Mutating a nanobody against a GST N-terminal domain

An aspartate, flanked in its loop by a second aspartate and an arginine, marked the site on this GST N-terminal domain-containing protein from Acalyptratae flies. Nearby lay a helix and a stretch of beta strand, and the binder set against them was a 126-residue nanobody. Every structure and outcome here is an in silico prediction, based on a model's assessment of the interface, and none was measured.

Target sequence: MSAPILYYDDRSPPVRSCLMLIKMLNINVELRFVDLFKGAQFDKDFLALNPQHSVPTLVHNELLLTDSHVILIHLAEHFDEAGKWWPKEYADRMKVFNRLFFECSFLFRRDSDLMVLSRRVNCKL

Starting nanobody: DVQLVESGGGLVQAGGSLRVSCAASGRTSSINDMGWFRQAPGKEREFVAAINVRLDISYYADSVKGRFTISRDSAKNTVYLQMNSLKPEDTAVYYCAAGLRSSSYSITEASKYLYWGQGTQVTVSS

Structure prediction before any mutation:
């Protein structure tokens, strides 16, 4: 029931994908800035939350999500009421999964696929 | 070193609309968030709406959602609050606020905001 909390640094391409979806769906998300250039990801409180010290990190309904693709799916599943970005039909939804994980594995252009960047060195699982 | 000036307040009948503005001047390049809070007589200041000016992400209190719209004009360093379907309970002094980045506070919390304007009165008559 509570608003999701996104720990972010918008200089990170995977974070920008999450931010884009948040804007498109007008999701009420609490944003917490983690300054990667100043090493804020290593602060004691953030390491206690996410030992992998990575952004994006999402906290929602007791879930901790540390992978941008999982975060995108979670946000779409909970906030895309019209099903514009996350299909409600099972087969169509599996096609979206197939595309997301294929792009993670092979680095595709981001222009057409929720900002999964073709320049991705930050595709982590 | 950031100054905020509100304008556009006034008297309006219930069901009417009003637009208030907040112009920021000074060292505005460091501003991350701009928001509106309001305070009715005898009540605590409460959050109304805010925008992350770097990301263009907007937030609203439940009591105003669907009726109020926050927007900005980046060329003028100005934030607007369009208030539609006004109710007598919207009567308050409306304060503009601006804040820097912070990991400690939500954009809906007054503590996130370092700079405050003088306020503009909005009165909604029944």
């Amino acid at each position: 029931m509570s608003a999701p909390i996104l720990y972010y640094d918008d200089r990170s391409p995977p974070v920008r994908s999450c931010l884009m979806l948040i804007k498109m769906l007008n999701i009420n998300v609490e944003l917490r800035f983690v300054d990667l250039f100043k090493g804020a990801q290593f602060d004691k409180d953030f390491l206690a939350l996410n030992p992998q010290h990575s952004v994006p990190t999402l906290v929602h309904n007791e879930l901790l999500l540390t992978d941008s693709h999982v975060i995108l799916i979670h946000l779409a599943e909970h906030f895309d009421e019209a099903g514009k970005w996350w299909p409600k039909e099972y087969a169509d939804r599996m096609k979206v999964f197939n595309r997301l994980f294929f792009e993670c594995s092979f680095l595709f252009r981001r222009d057409s696929d929720l900002m999964v960047l073709s320049r991705r060195v930050n595709c982590k699982l | 070193d950031v100054q905020l000036v509100e304008s556009g307040g006034g008297l309006v009948q219930a069901g009417g609309s009003l637009r208030v503005s907040c112009a920021a001047s000074g060292r505005t390049s460091s501003i991350n968030d701009m928001g509106w809070f309001r305070q009715a007589p005898g009540k605590e200041r409460e959050f109304v709406a805010a925008i992350n000016v770097r990301l263009d992400i907007s937030y609203y209190a439940d009591s105003v959602k669907g009726r109020f719209t926050i927007s900005r004009d980046s060329a003028k360093n100005t934030v607007y609050l369009q208030m539609n379907s006004l109710k007598p309970e919207d009567t308050a002094v409306y304060y503009c606020a601006a804040g820097l980045r912070s990991s400690s506070y939500s954009i809906t919390e007054a503590s996130k905001y370092l700079y405050w304007g003088q306020g503009t009165q909005v009165t909604v008559s029944s």

Numbering runs sequentially along each chain and follows no antibody scheme. At the start, the nanobody's CDR2 lay across the target's Tyr8, Asp10, Leu19, Lys23 and Val29, while CDR3 met target Asp10, Glu30 and Phe33. All mutations were in the nanobody, and each mutant was compared with the parent, meaning the best design up to that point.

I57V shortened a CDR2 isoleucine that rested against Lys23 in the target helix. The mutant was a poorer predicted binder, and the model could not place it reliably. Valine is only one carbon smaller, so the fit against the helix may depend on isoleucine's full reach.

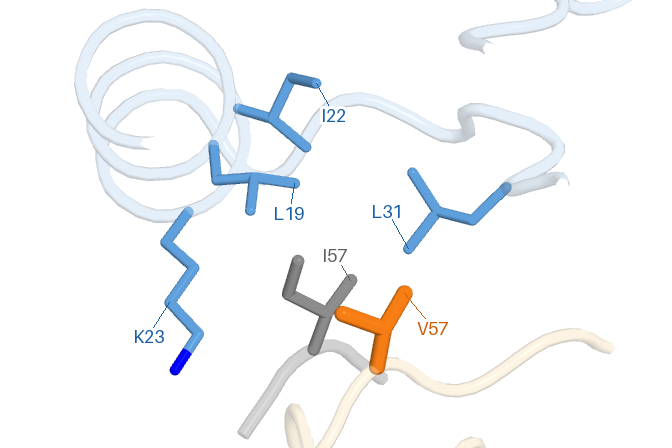
I57V is shown with target Leu19, Ile22, Lys23 and Leu31, with the old side chain gray, the new one orange and target residues blue. In every panel, a dashed line is a polar contact in that particular model; the discussion ignores those that don't recur across predictions.

Y105D put an aspartate in CDR3, where tyrosine had grazed target Arg32. Predicted affinity decreased, and no dependable pose emerged. An acid might seem suited to that arginine, but target Glu30 is also close and may have repelled it.

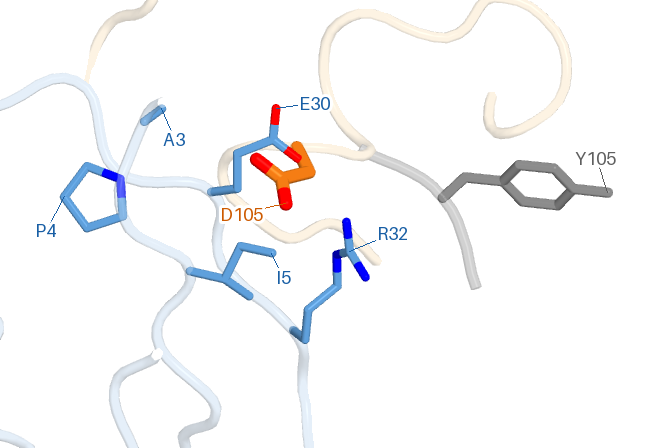
Y105D is overlaid on the parent's pose near target Glu30 and Arg32.

R101W replaced the CDR3 arginine that formed a salt bridge with target Asp10 and leaned on Phe33. This mutant ranked lower, with its position on the target uncertain. Tryptophan could in principle stack against a phenylalanine, but it offers no charge to the aspartate, which was probably the cost.

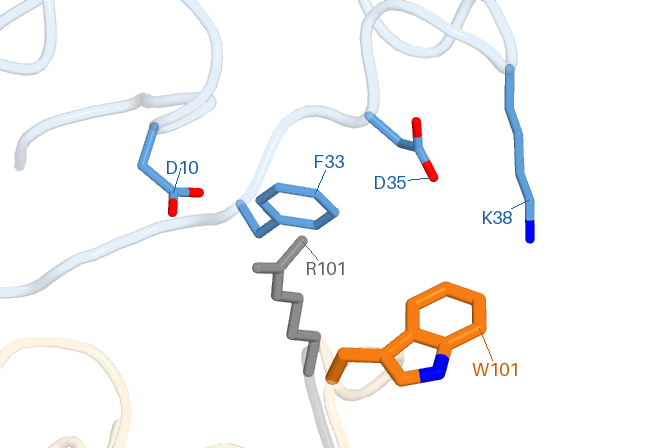
R101W is laid onto the parent's pose beside target Asp10 and Phe33.

I57P exchanged the isoleucine lying against target Lys23 for proline. Predicted affinity fell, and the binding mode was left unresolved. Proline has less reach and also constrains the backbone, either of which could have disturbed CDR2.

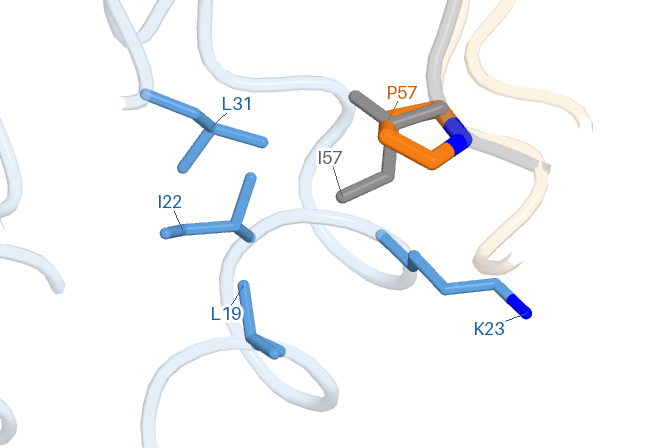
I57P is superimposed on the parent's pose with target Leu19, Ile22, Lys23 and Leu31.

I57G removed that same side chain from its place against target Lys23 altogether. The result was a poorer predicted binder without a trustworthy pose. Valine, proline and glycine all supply less hydrophobic bulk than isoleucine, the simplest explanation for their shared outcome.

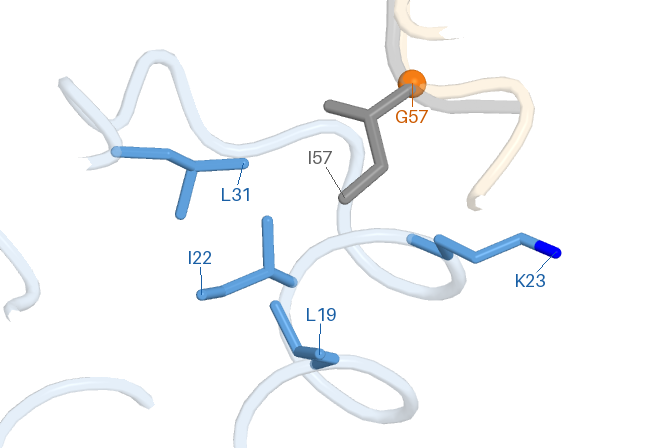
I57G is placed on the parent's pose facing target Leu19, Ile22, Lys23 and Leu31.

L55V trimmed a CDR2 leucine that touched target Tyr8, Asp10 and Leu19 and made a backbone hydrogen bond to Lys23. Predicted affinity increased, and the mutant became the parent. Val55 kept these contacts except the one with Tyr8, which now formed a hydrogen bond with nanobody Asn52. The shorter side chain may have let the loop settle closer while still covering Leu19.

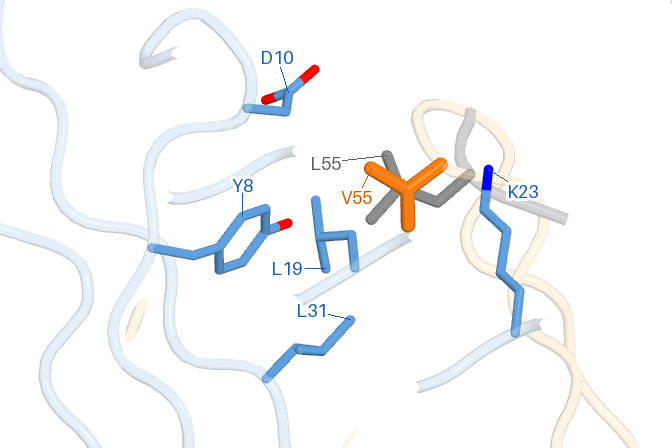
L55V is shown among target Tyr8, Asp10, Leu19, Lys23 and Leu31.

R54L and R101S together removed a CDR2 arginine that just reached target Asp10 and the CDR3 arginine that paired with Asp10 and touched Phe33. The double mutant ranked far lower and could not be docked with confidence. Stripping both positive charges from around the aspartate is a plausible cause, though the pair did not reveal each mutation's share.

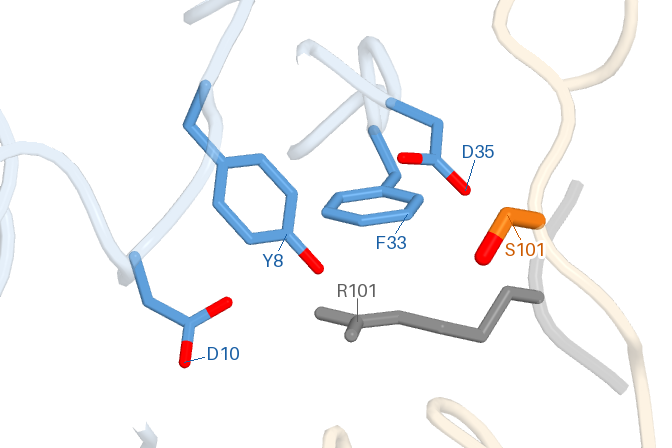
R101S is shown with target Tyr8, Asp10, Phe33 and Asp35.

D56Y placed an aromatic ring in CDR2, where aspartate had only brushed target Lys23. Predicted affinity was essentially unchanged, and the parent was kept. The tyrosine made equally slight contact, suggesting that the aspartate's charge had contributed little.

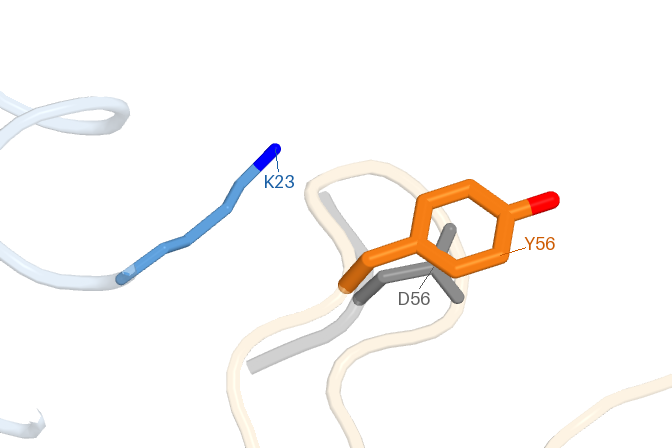
D56Y is shown beside target Lys23.

R54A cut back the arginine at the margin of target Asp10, this time leaving nanobody Arg101 in place. The mutant ranked about level with the parent and was not taken forward. Alanine stayed marginal to Asp10, and the hydrogen bond from nanobody Ser106 to target Glu30 disappeared. Arg54 therefore seemed dispensable in this parent, which points toward Arg101 as the costlier loss in the double mutant.

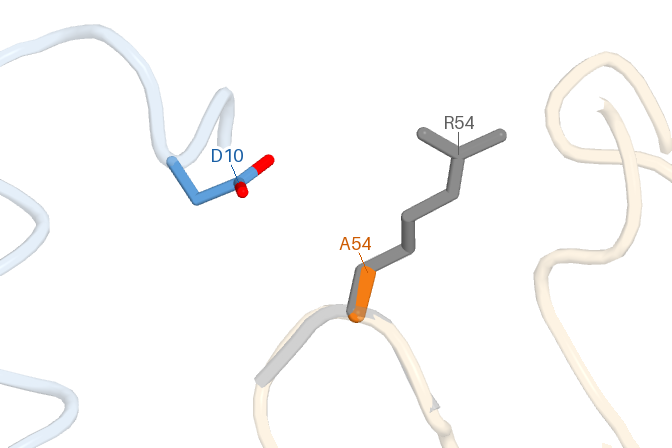
R54A is shown next to target Asp10.

N32E and Y105R changed a CDR1 asparagine that skimmed target Tyr8 and the CDR3 tyrosine, now in faint contact with target Glu30. This was a better predicted binder, and both mutations were carried forward. Nanobody Glu32 hydrogen-bonded to Tyr8, as did Arg101, while Ser102 gained a main-chain hydrogen bond with target Phe33. Arg105 only grazed target Leu31 and Arg32. A carboxylate is a good acceptor for a tyrosine hydroxyl, but the gain could be assigned only to the pair.

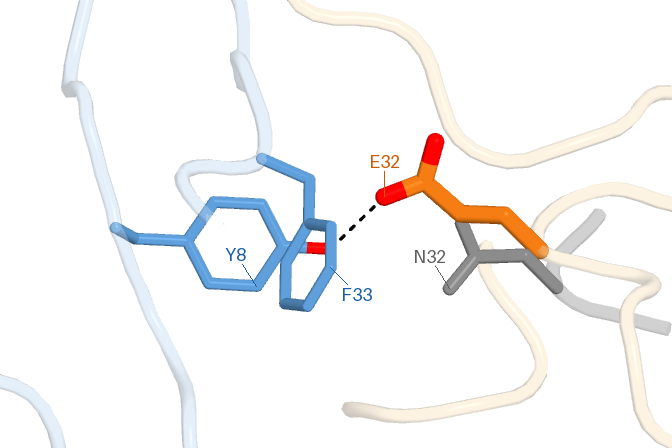
N32E is shown with target Tyr8 and Phe33.

S102I altered the CDR3 serine whose backbone bonded to that of target Phe33. Predicted affinity dropped sharply, and the model found no convincing arrangement. Although the bond used no side-chain atoms, a bulky, beta-branched residue may have kept the loop from adopting the shape it required.

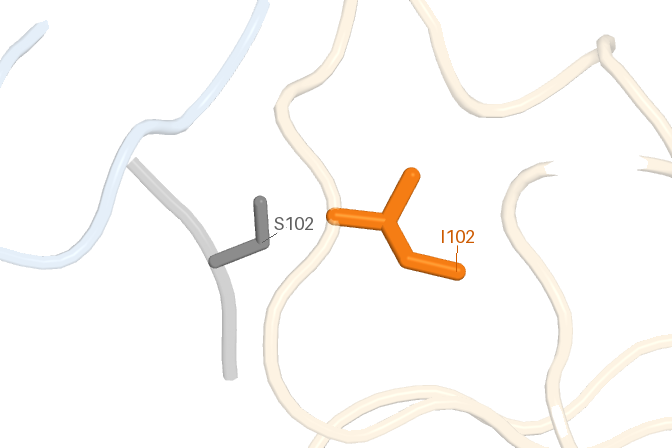
S102I is overlaid on the parent's pose, with no target residue near enough to draw.

R101G deleted the side chain that engaged target Tyr8, Asp10 and Phe33. The mutant ranked lower. Glycine made no lasting contact, and the neighboring Ser102 lost its main-chain bond to Phe33. Nanobody Asn52 moved against target Leu31, and Arg54 took up a salt bridge with Asp10 while coming close to the like-charged target Arg11. That replacement apparently could not make up for everything Arg101 had done.

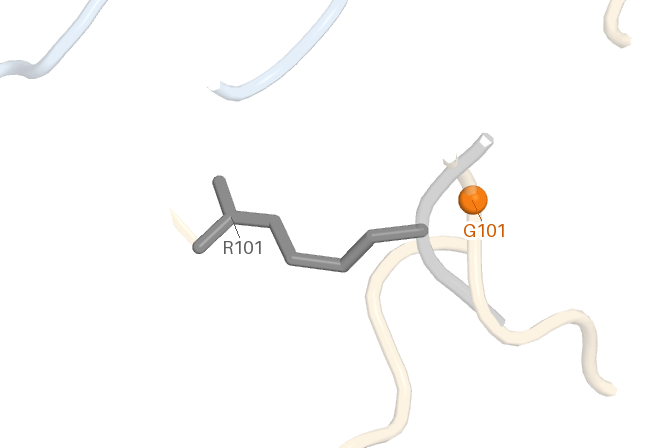
R101G is shown with the parent laid onto the mutant's pose and no target residue close enough to draw.

R105Q neutralized the arginine on the fringe of target Leu31 and Arg32. The ranking hardly moved, so arginine stayed. Glutamine made the same glancing contacts, implying that a positive charge was unnecessary here. The earlier paired gain more likely came from N32E or from removing the tyrosine.

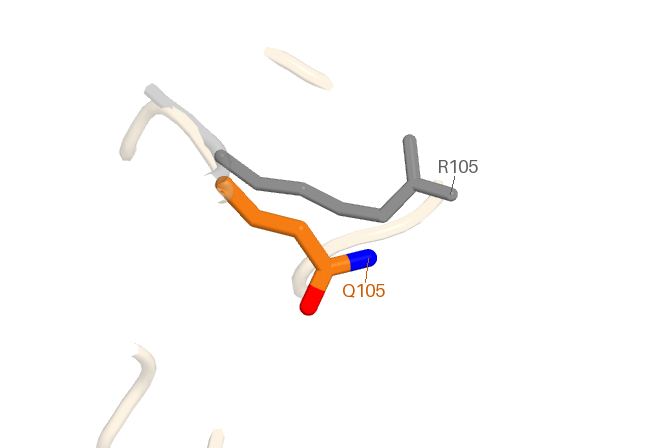
R105Q is shown without target residues, none being close enough to draw.

K112N changed a CDR3 lysine that had no persistent contact with the target. Predicted affinity rose, making this the new parent. Asn112 also stayed clear of the target, but the interface rearranged. Nanobody Arg54 settled against target Tyr8 and formed a salt bridge with Asp10, and Asn52 lay against Leu31. Hydrogen bonds from Asn52 and Arg101 to Tyr8 were lost, as was the one from nanobody Tyr59 to the target's Val29 backbone. The effect was presumably indirect, and the contacts do not explain it.

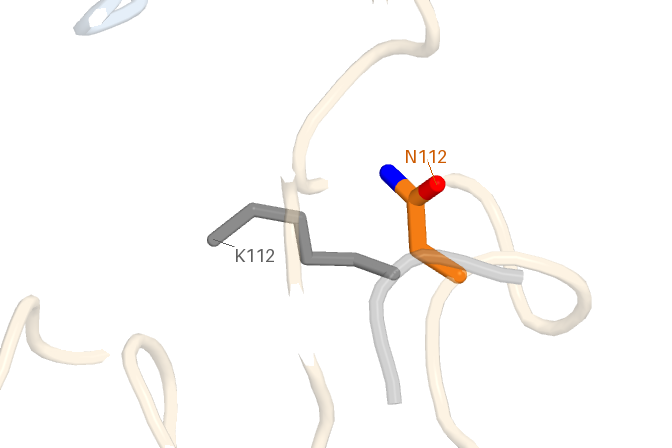
K112N is shown alone, with no target residue within drawing range.

Y59T and S106N replaced a CDR2 tyrosine spread over target Ala3, Asn28, Val29 and Glu30 and a CDR3 serine hydrogen-bonded to Glu30. The pair gave a much poorer predicted binder, and the pose shifted. Thr59 touched Val29 and bonded to its backbone, while Asn106 merely skirted target Glu30, Leu31 and Arg32. Nanobody Arg101 took the Asp10 salt bridge from Arg54, and Asn52 regained its bond to target Tyr8. Losing the ring's broad coverage, the serine's bond or both could account for the decline.

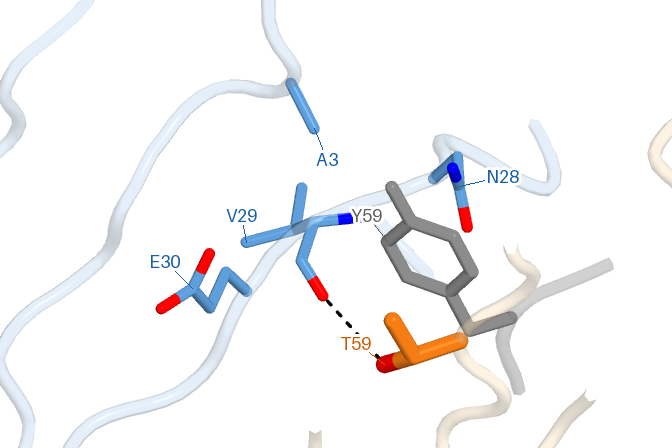
Y59T is shown with target Ala3, Asn28, Val29 and Glu30.

D56E lengthened the aspartate at the edge of target Lys23 by one carbon. Predicted affinity decreased steeply. Glutamate engaged the lysine no better, and nanobody Ile107 lost its packing against target Glu30, although Arg54 moved away from target Arg11. Since tyrosine had been tolerated in an earlier parent, size alone seems an unlikely reason, and the contacts leave so large a loss unexplained.

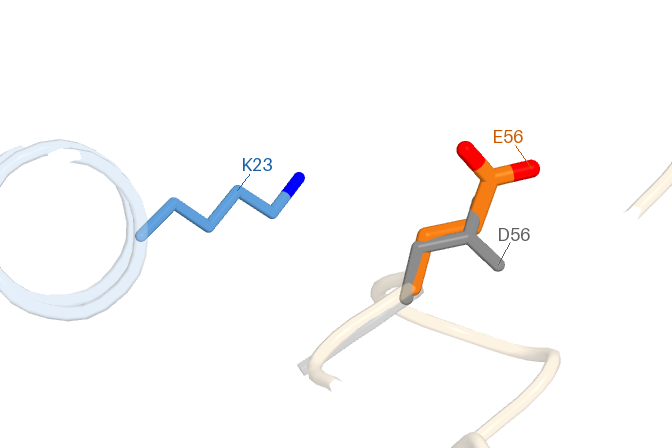
D56E is shown near target Lys23.

S104K introduced a long, charged side chain at a CDR3 serine that made a backbone hydrogen bond to target Arg32. It ranked far below the parent. The bond vanished, and lysine only brushed target Arg32 and Asp45. Nanobody Tyr59 came away from target Ala3, Asn28 and Glu30, and restored bonds to Tyr8 and Val29 did not compensate. Bulk or positive charge beside the target arginine may have pushed CDR3 off the strand.

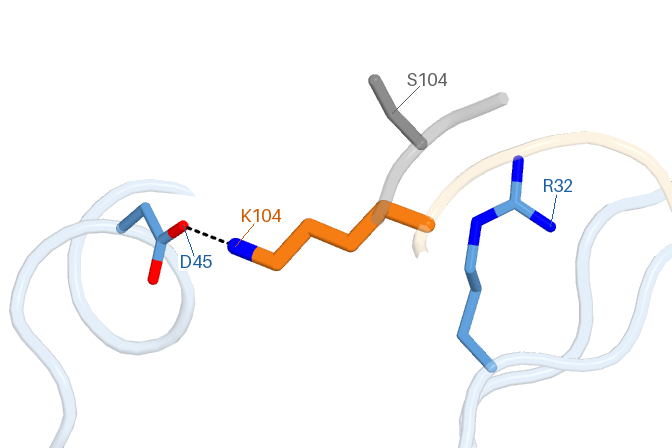
S104K is shown with target Arg32 and Asp45.

N52T swapped the CDR2 asparagine resting on target Leu31 for threonine. This mutant was a far poorer predicted binder. Thr52 scarcely reached Leu31, and nanobody Arg54 gained a salt bridge with target Asp9. Nanobody Lys65 lost its packing against target Asn26, and Ile107 its backbone bond to Glu30. The shorter, branched side chain may have unsettled the fit well beyond its own position.

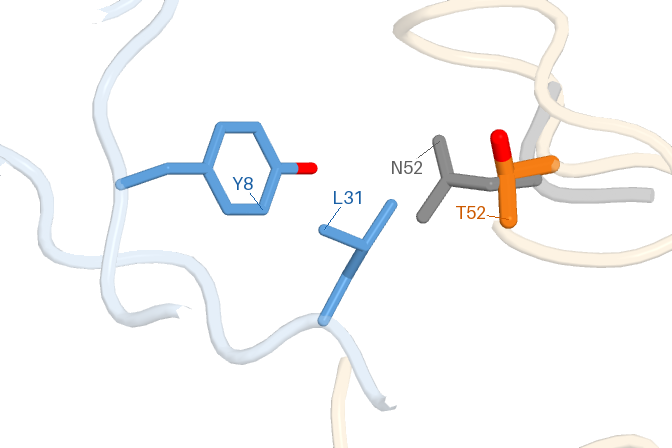
N52T is shown with target Tyr8 and Leu31.

The best design overall carried N32E, L55V, Y105R and K112N. It ranked far higher than the starting nanobody, and its predicted interface was moderately confident.

Final nanobody: DVQLVESGGGLVQAGGSLRVSCAASGRTSSIEDMGWFRQAPGKEREFVAAINVRVDISYYADSVKGRFTISRDSAKNTVYLQMNSLKPEDTAVYYCAAGLRSSSRSITEASNYLYWGQGTQVTVSS

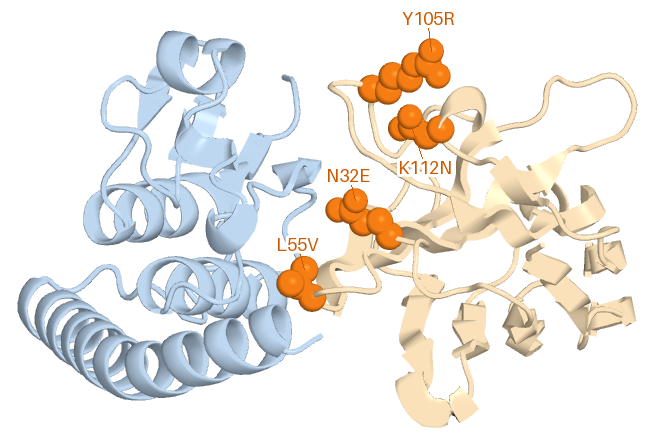
The final complex is shown with the target pale blue, the nanobody pale orange and the side chains that differ from the start as orange spheres.

The predictions favor a binder that covers the target helix with closely fitted hydrophobic side chains. Nanobody Val55 lay against target Leu19, and Ile57 spanned Leu19, Ile22, Lys23 and Leu31, with every smaller replacement at 57 ranking lower. Beside them, the model preferred Asn52 against target Leu31 and placed the Tyr59 ring over Asn28 to Glu30. Framework residues Tyr60 and Lys65 added hydrogen bonds to target Asn28 and Asn26.

Around target Asp10 and Tyr8, the predictions favor arginine. Nanobody Arg101 supplied the salt bridge at first and Arg54 in the final design, so the early tolerance of alanine at 54 may no longer hold. Along the target's Glu30 to Phe33 strand, they favor small polar residues and backbone hydrogen bonds: nanobody Ser103 and Ser104 bonded to Arg32, and Ser106 and Ile107 to Glu30. The changes they argue against are bulky side chains at nanobody positions 102 and 104, removal of Arg101, threonine at 52, glutamate at 56, aspartate at 105, and replacing Tyr59 and Ser106 together.